A glycine lay in the middle of this site, on a helix of the target, an addiction module toxin of the RelE/StbE family from the Parcubacteria group. Glycine has no side chain, so it leaves the helix backbone open to a close approach.

Target sequence: MLSVHYHKNFKKQFKRLPKNIQNKFGMKLAAFLSESYSMELNNHSLTGEWRGHRSIDITGDIRAVYKIENETNLLVAIGSHNQLYK

Starting minibinder, 66 residues: NELEEEVKKLSPEAKKELRKEIRIIRDAFKEFEELFGPSPEVKKLVKKLIKKAIKKVAKQAVKENQ

Backbone model:
Amino acid sequence: MLSVHYHKNFKKQFKRLPKNIQNKFGMKLAAFLSESYSMELNNHSLTGEWRGHRSIDITGDIRAVYKIENETNLLVAIGSHNQLYK
Amino acid sequence: NELEEEVKKLSPEAKKELRKEIRIIRDAFKEFEELFGPSPEVKKLVKKLIKKAIKKVAKQAVKENQ
Repeated sequence: MLSVHYHKNFKKQFKRLPKNIQNKFGMKLAAFLSESYSMELNNHSLTGEWRGHRSIDITGDIRAVYKIENETNLLVAIGSHNQLYK
Repeated sequence: NELEEEVKKLSPEAKKELRKEIRIIRDAFKEFEELFGPSPEVKKLVKKLIKKAIKKVAKQAVKENQ
């Protein structure tokens, strides 16, 4: 299990989300810490601008983007598919 | 308590890994709580995850000693 850290950009985007979505992130974080590749998370690597990053599902539309850096999980962004991928 | 006593029976390496995992859980949700605000639901979730991790390691240790 690797540590989890939050990039300032993630924190900024997270604060703008509705409370129910913020709560769902807490539940998904628990699932992530239990089993990072659990099927419910749809954890997969990204391409293009996000090469070297991975995505996990928070809701049907909201994703969290992270990368493994210095043996830690660094959460870098959270938002809708359109907000994150153009 | 019973869980702490079972943890004491684990090898030094197993204890170290378990404590590291518990710290990872606590730190991740501490920072989440700073962003989201204090929440009784989050505190219950953290306690549940920590108890689950301890019970899993304790159960695994009993099985390995058989």

The binder's second helix made most of the contacts, running from the target's N-terminus across that glycine, G26, while its third helix touched target A30. All structures and binding outcomes here were predicted by computer, and none was measured. Each candidate was one mutation of the incumbent, the best design up to that point, and was compared with it.

## Candidate 1: E31R

E31R was predicted to be unfavorable for binding. On binder helix 2, E31 had rested against target Y6 and formed a salt bridge with target K11. Arginine kept the tyrosine contact but put a positive charge beside the lysine, so repulsion was a likely cause.

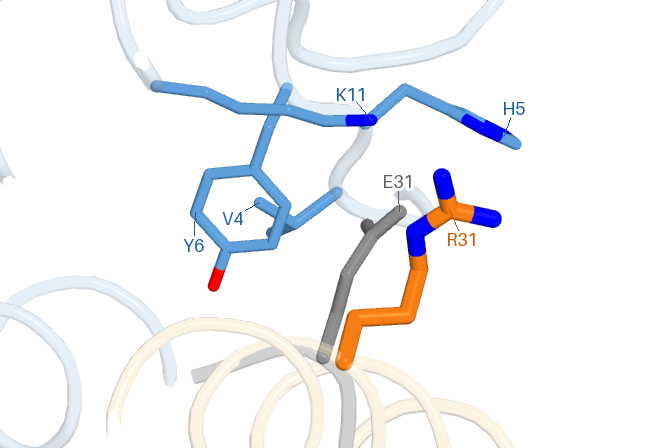
E31R near target V4, H5, Y6 and K11, with the old side chain in gray, the new one in orange and target residues in blue. Dashes in these pictures mark polar contacts in a single prediction; the text goes by what most predictions agree on, which may be fewer bonds.

## Candidate 2: L49G

With L49G, modelled affinity slipped. The leucine on binder helix 3 had touched target A30, whereas glycine made no lasting contact, and binder A28 also lost target V4. Lost hydrophobic packing could explain this, as could glycine's tendency to loosen a helix.

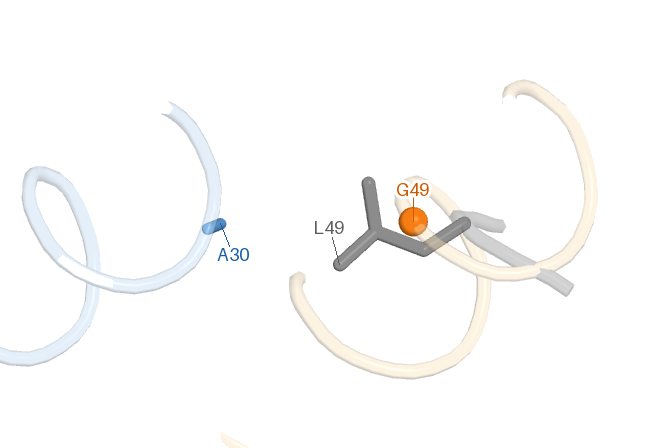
L49G beside target A30.

## Candidate 3: F32M

F32M seemed not to matter for predicted binding, and the starting design remained the incumbent. The ring on binder helix 2 had met target F14, F25 and G26. Methionine gave up F14 but held the others, suggesting that a flexible hydrophobic chain could do much the same job.

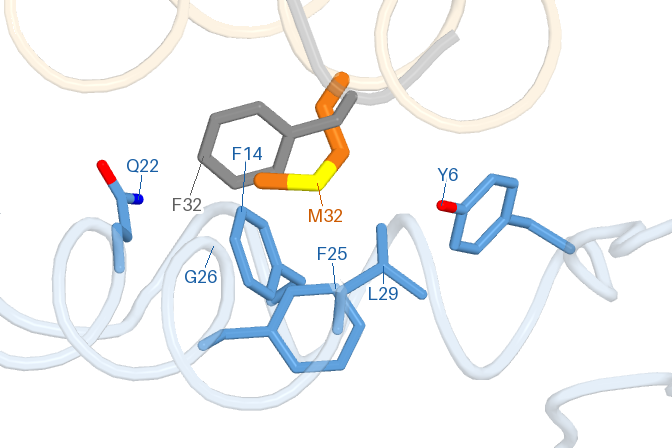
F32M among target Y6, F14, Q22, F25, G26 and L29.

## Candidate 4: I24W

Taken on its own, I24W appeared to strongly disfavor computed binding. The isoleucine on binder helix 2 had lain along target M1, L2 and S3. The mutant could not be placed reliably on the target, so there were no new contacts to interpret. Tryptophan may simply have been too bulky.

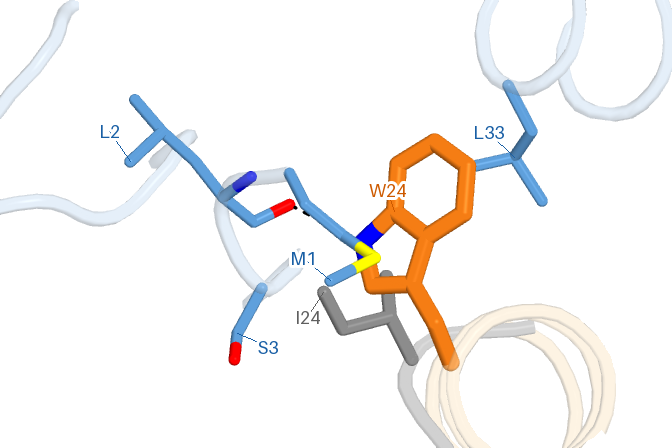
I24W with target M1, L2, S3 and L33.

## Candidate 5: F29W

The predicted effect of F29W on binding was unfavorable. F29, on binder helix 2, had covered target G26, L29, A30 and L33. Tryptophan kept all but the glycine, and binder A28 came away from target V4. The larger ring probably fitted less closely against the target helix.

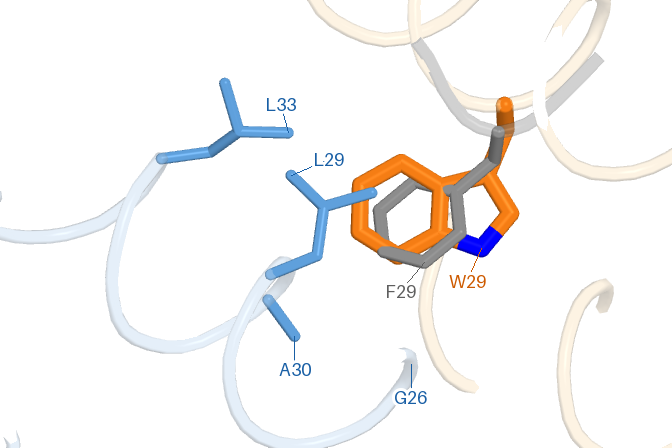
F29W facing target G26, L29, A30 and L33.

## Candidate 6: F36Q

F36Q was predicted to be highly favorable for binding, and it was carried forward in the new incumbent. The phenylalanine, late in binder helix 2, had touched only target Q22. Glutamine kept that contact, reached target K19 with both packing and a backbone hydrogen bond, and hydrogen-bonded to target N23. Elsewhere, binder K52 gained a hydrogen bond to target S34.

This edge of the site was polar. An amide can both donate and accept hydrogen bonds, which probably suited it much better than a nonpolar ring.

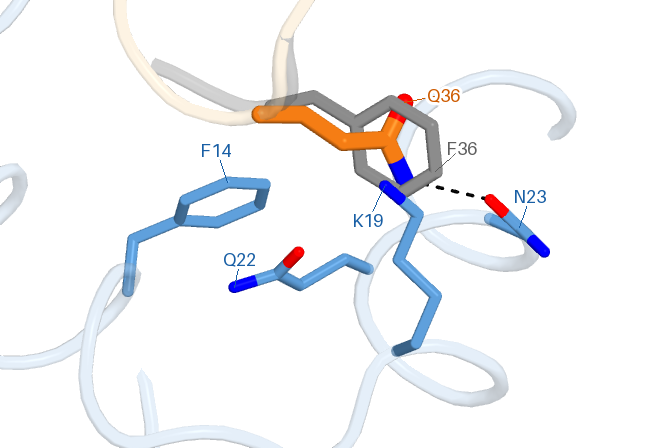
F36Q near target F14, K19, Q22 and N23.

## Candidate 7: K52Q

Where K52Q was made, expected affinity was preserved, and the incumbent kept its lysine. Either side chain reached from binder helix 3 to hydrogen-bond with target S34, so the positive charge looked dispensable.

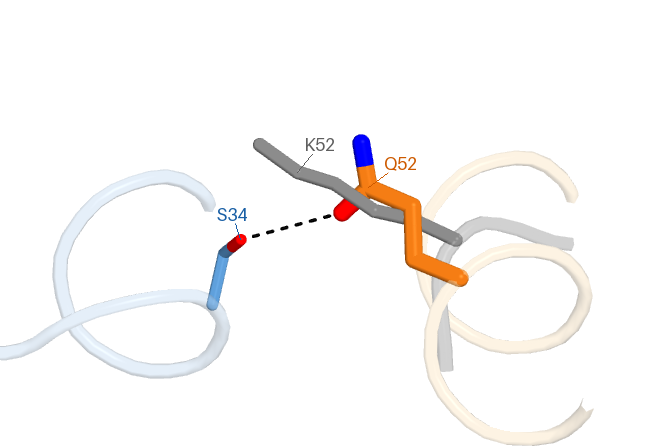
K52Q beside target S34.

## Candidate 8: F29I

F29I seemed to hurt modelled binding badly. Isoleucine held target L29 but lost target G26, A30 and L33. Binder A28 and F32 picked up target L33 and L29, respectively, without making up the loss. A shorter, beta-branched side chain apparently could not span the surface that the flat ring had covered.

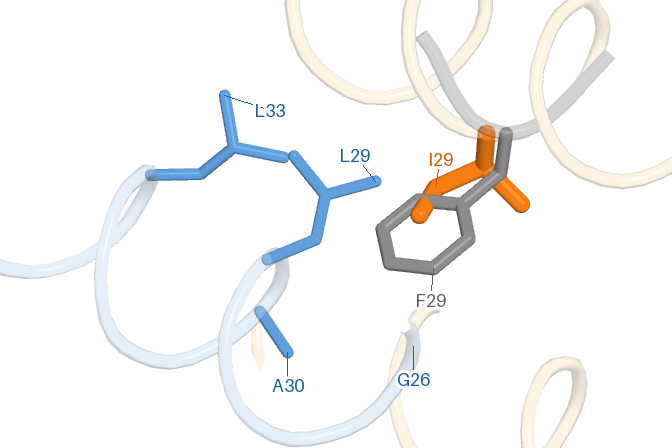
F29I with target G26, L29, A30 and L33.

## Candidate 9: F32L

By itself, F32L appeared neutral for predicted binding and was not adopted. Leucine retained target F14, F25 and G26 and added target Y6. Nearby, binder Q36 traded packing against target K19 for target F14, and binder F29 lost target L33. As with methionine, the position seemed not to need an aromatic ring.

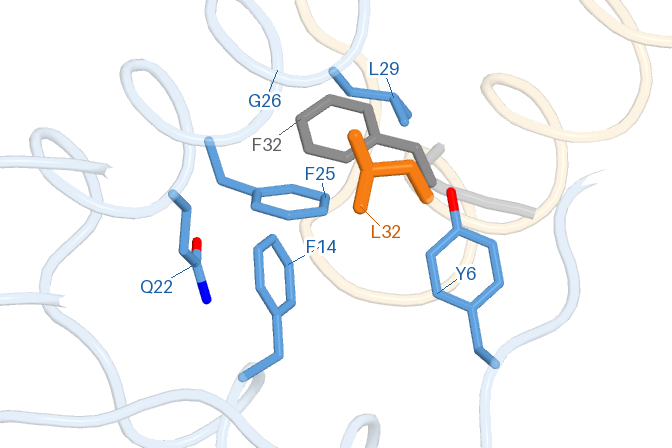
F32L among target Y6, F14, Q22, F25, G26 and L29.

## Candidate 10: I25M

For I25M, the computed effect on binding was unfavorable. Both isoleucine and methionine touched target M1 from binder helix 2, so the contacts did not explain the drop.

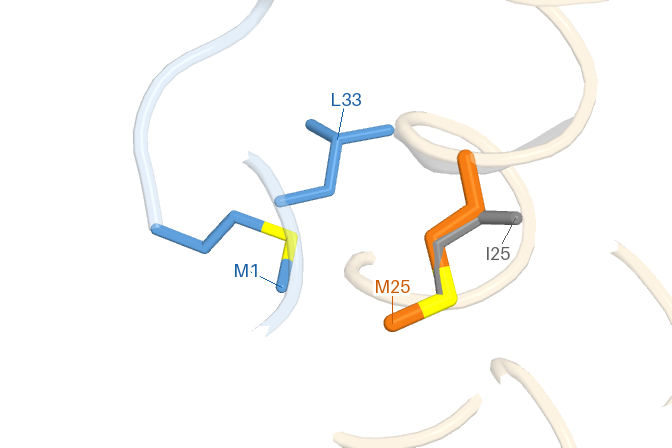
I25M near target M1 and L33.

## Candidate 11: I25S

I25S was unfavorable for predicted binding. Serine lost target M1 and only grazed target L33, and the binder shifted on the site. Binder A28 lost its backbone hydrogen bond to target Y6, and binder F29 left target G26 and L29.

New contacts formed from binder A28 to target L33 and from binder F32 to target L29, along with a hydrogen bond from binder E31 to target H5, but they did not compensate. Since methionine had also fallen short, isoleucine's particular shape may have helped seat the helix.

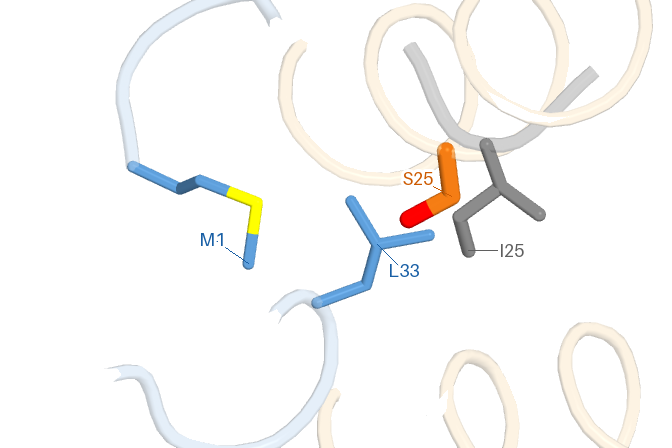
I25S near target M1 and L33.

## Candidate 12: E31N

With E31N, modelled affinity held about level, and the incumbent stood. Asparagine kept the contact with target Y6, while binder K52 lost its hydrogen bond to target S34. In this incumbent, binder E31 already lacked its salt bridge to target K11. Read alongside E31R, this suggested that avoiding a positive charge here mattered more than keeping a negative one.

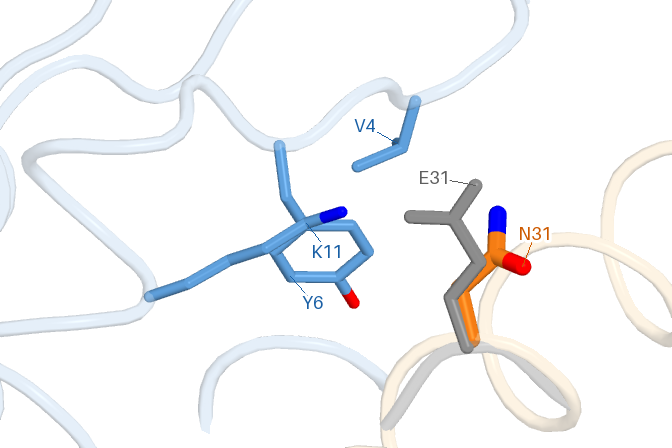
E31N with target V4, Y6 and K11.

## Candidate 13: F29L

F29L seemed to do severe harm to predicted binding. Like isoleucine, leucine kept only target L29 out of the ring's former partners. Binder A28 and F32 again reached target L33 and L29, and binder E31 hydrogen-bonded to target H5. Leucine is helix-friendly and has no beta branch, so the missing ring was the likelier problem in both mutants.

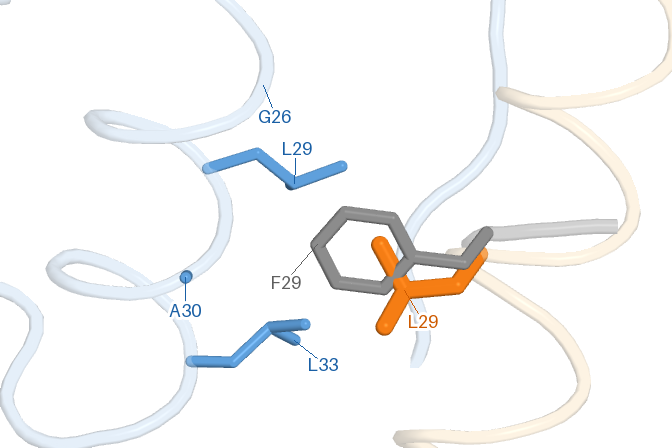
F29L facing target G26, L29, A30 and L33.

## Candidate 14: F32D

On its own, F32D appeared to weigh heavily against computed binding. Aspartate abandoned target F14, F25 and G26 for a salt bridge with target K15, and the binder moved. Binder E21 lost target M1, while binder Q36 lost its packing against target K19 and its hydrogen bond to target N23. Burying a carboxylate among hydrophobic groups is costly, and the new salt bridge was probably poor compensation for leaving that patch.

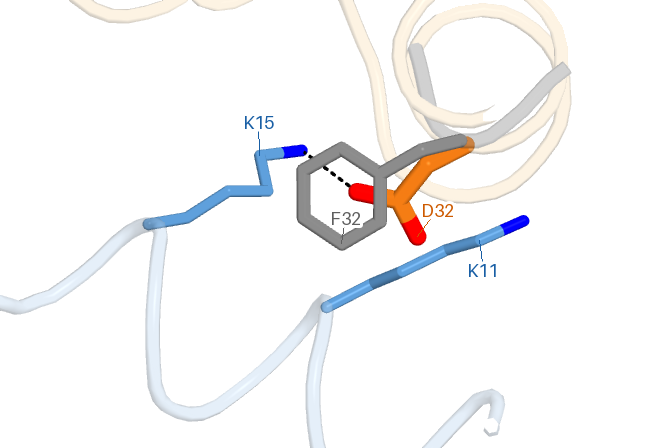
F32D with target K11 and K15, the old binder superimposed on the new pose.

## Candidate 15: I24Y

The modelled effect of I24Y on binding came out unfavorable. Tyrosine still lay along target M1, L2 and S3, but binder E21 no longer touched target M1. Together with the tryptophan result, this hinted that large aromatics crowded the target's N-terminus.

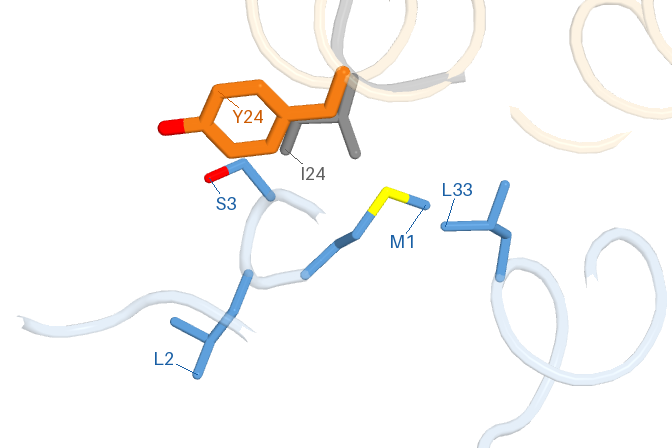
I24Y with target M1, L2, S3 and L33.

## Candidate 16: E41L

E41L was predicted to be favorable for binding and joined F36Q in the incumbent. The glutamate on binder helix 3 had made no consistent contact, whereas leucine settled against target N23 and M27. Binder L45 also reached target G26, and binder Q36 gained a hydrogen bond to target Q22, although the bond from binder K52 to target S34 disappeared. Giving the target methionine a hydrophobic partner plausibly drew more of helix 3 into the interface.

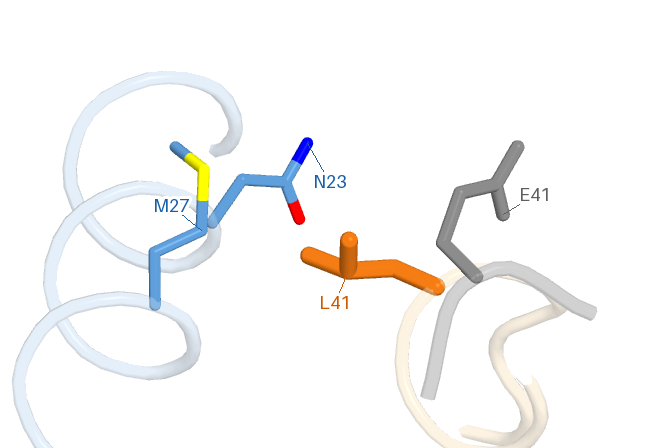
E41L beside target N23 and M27.

## Candidate 17: F29M

When F29M was made, expected affinity fell. Methionine touched target L29 but lost target G26, A30 and L33. Binder A28, F32 and Q36 gained contacts with target L33, L29 and F14, respectively, and the hydrogen bond from binder Q36 to target Q22 was lost. Even a long, flexible hydrophobic chain seemed unable to reproduce the ring's fit.

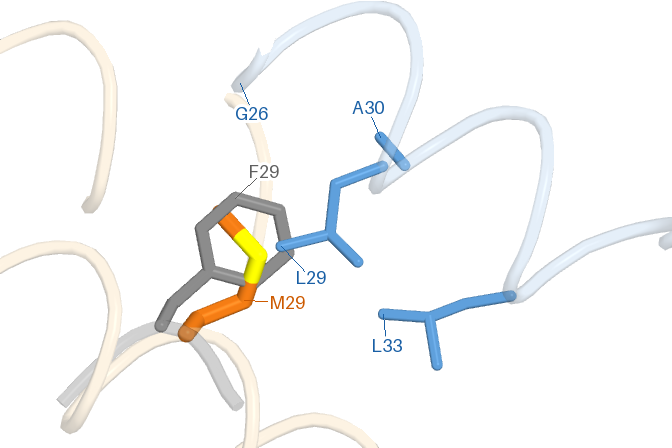
F29M facing target G26, L29, A30 and L33.

## Candidate 18: F32Y

F32Y seemed to make little difference to predicted binding, so the incumbent was unchanged. Tyrosine kept target F14, F25 and G26, and hydrogen-bonded to the backbone of target Q22, a residue the phenylalanine had simply leaned on. Meanwhile, binder Q36 exchanged its hydrogen bond to target Q22 for a backbone one to target K19. The polar gains and losses may have roughly cancelled.

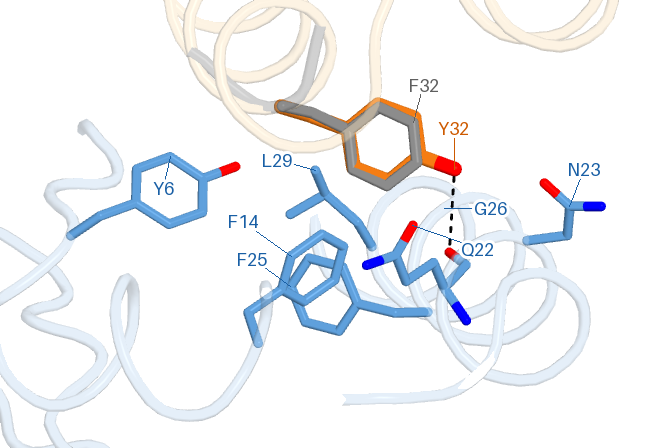
F32Y among target Y6, F14, Q22, N23, F25, G26 and L29.

## What the predictions favored

The best design overall was F36Q+E41L, with a confidently modelled interface and far better predicted binding than the start.

Final sequence: NELEEEVKKLSPEAKKELRKEIRIIRDAFKEFEELQGPSPLVKKLVKKLIKKAIKKVAKQAVKENQ

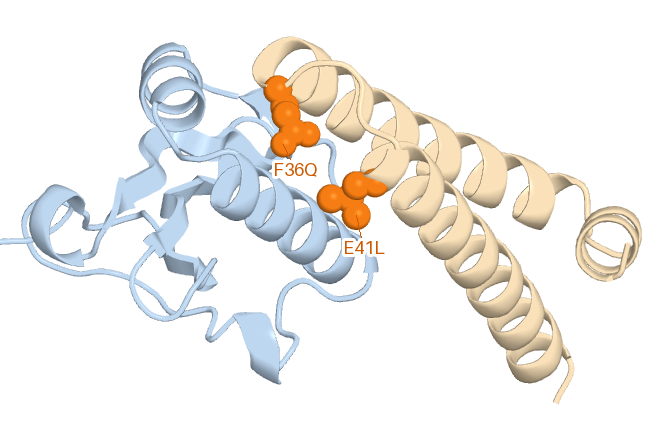
The whole final complex, with the target in pale blue, the binder in pale orange and the side chains of F36Q+E41L as orange spheres.

The predictions favored a hydrophobic core on binder helix 2, built around phenylalanine at position 29. Every replacement tried there lost contact with target G26 and fared worse, isoleucine and leucine especially. Binder position 32, facing target F14, F25 and G26, was more forgiving, with phenylalanine, methionine, leucine and tyrosine all serving about equally. Against the target's N-terminus, isoleucine was the best of the residues tried at binder positions 24 and 25. Binder A28 and L35 also made contacts but were never varied.

Around that core, the predictions favored a hydrogen-bonding glutamine at binder position 36 for target K19, Q22 and N23, and leucines at 41 and 49 to lay helix 3 along target M27 and A30. Neutral amides were tolerated at binder positions 31 and 52. The choices to avoid in the binder, by these predictions, were large aromatics at 24, serine or methionine at 25, a positive charge at 31 beside target K11, an acidic side chain at 32 and glycine at 49.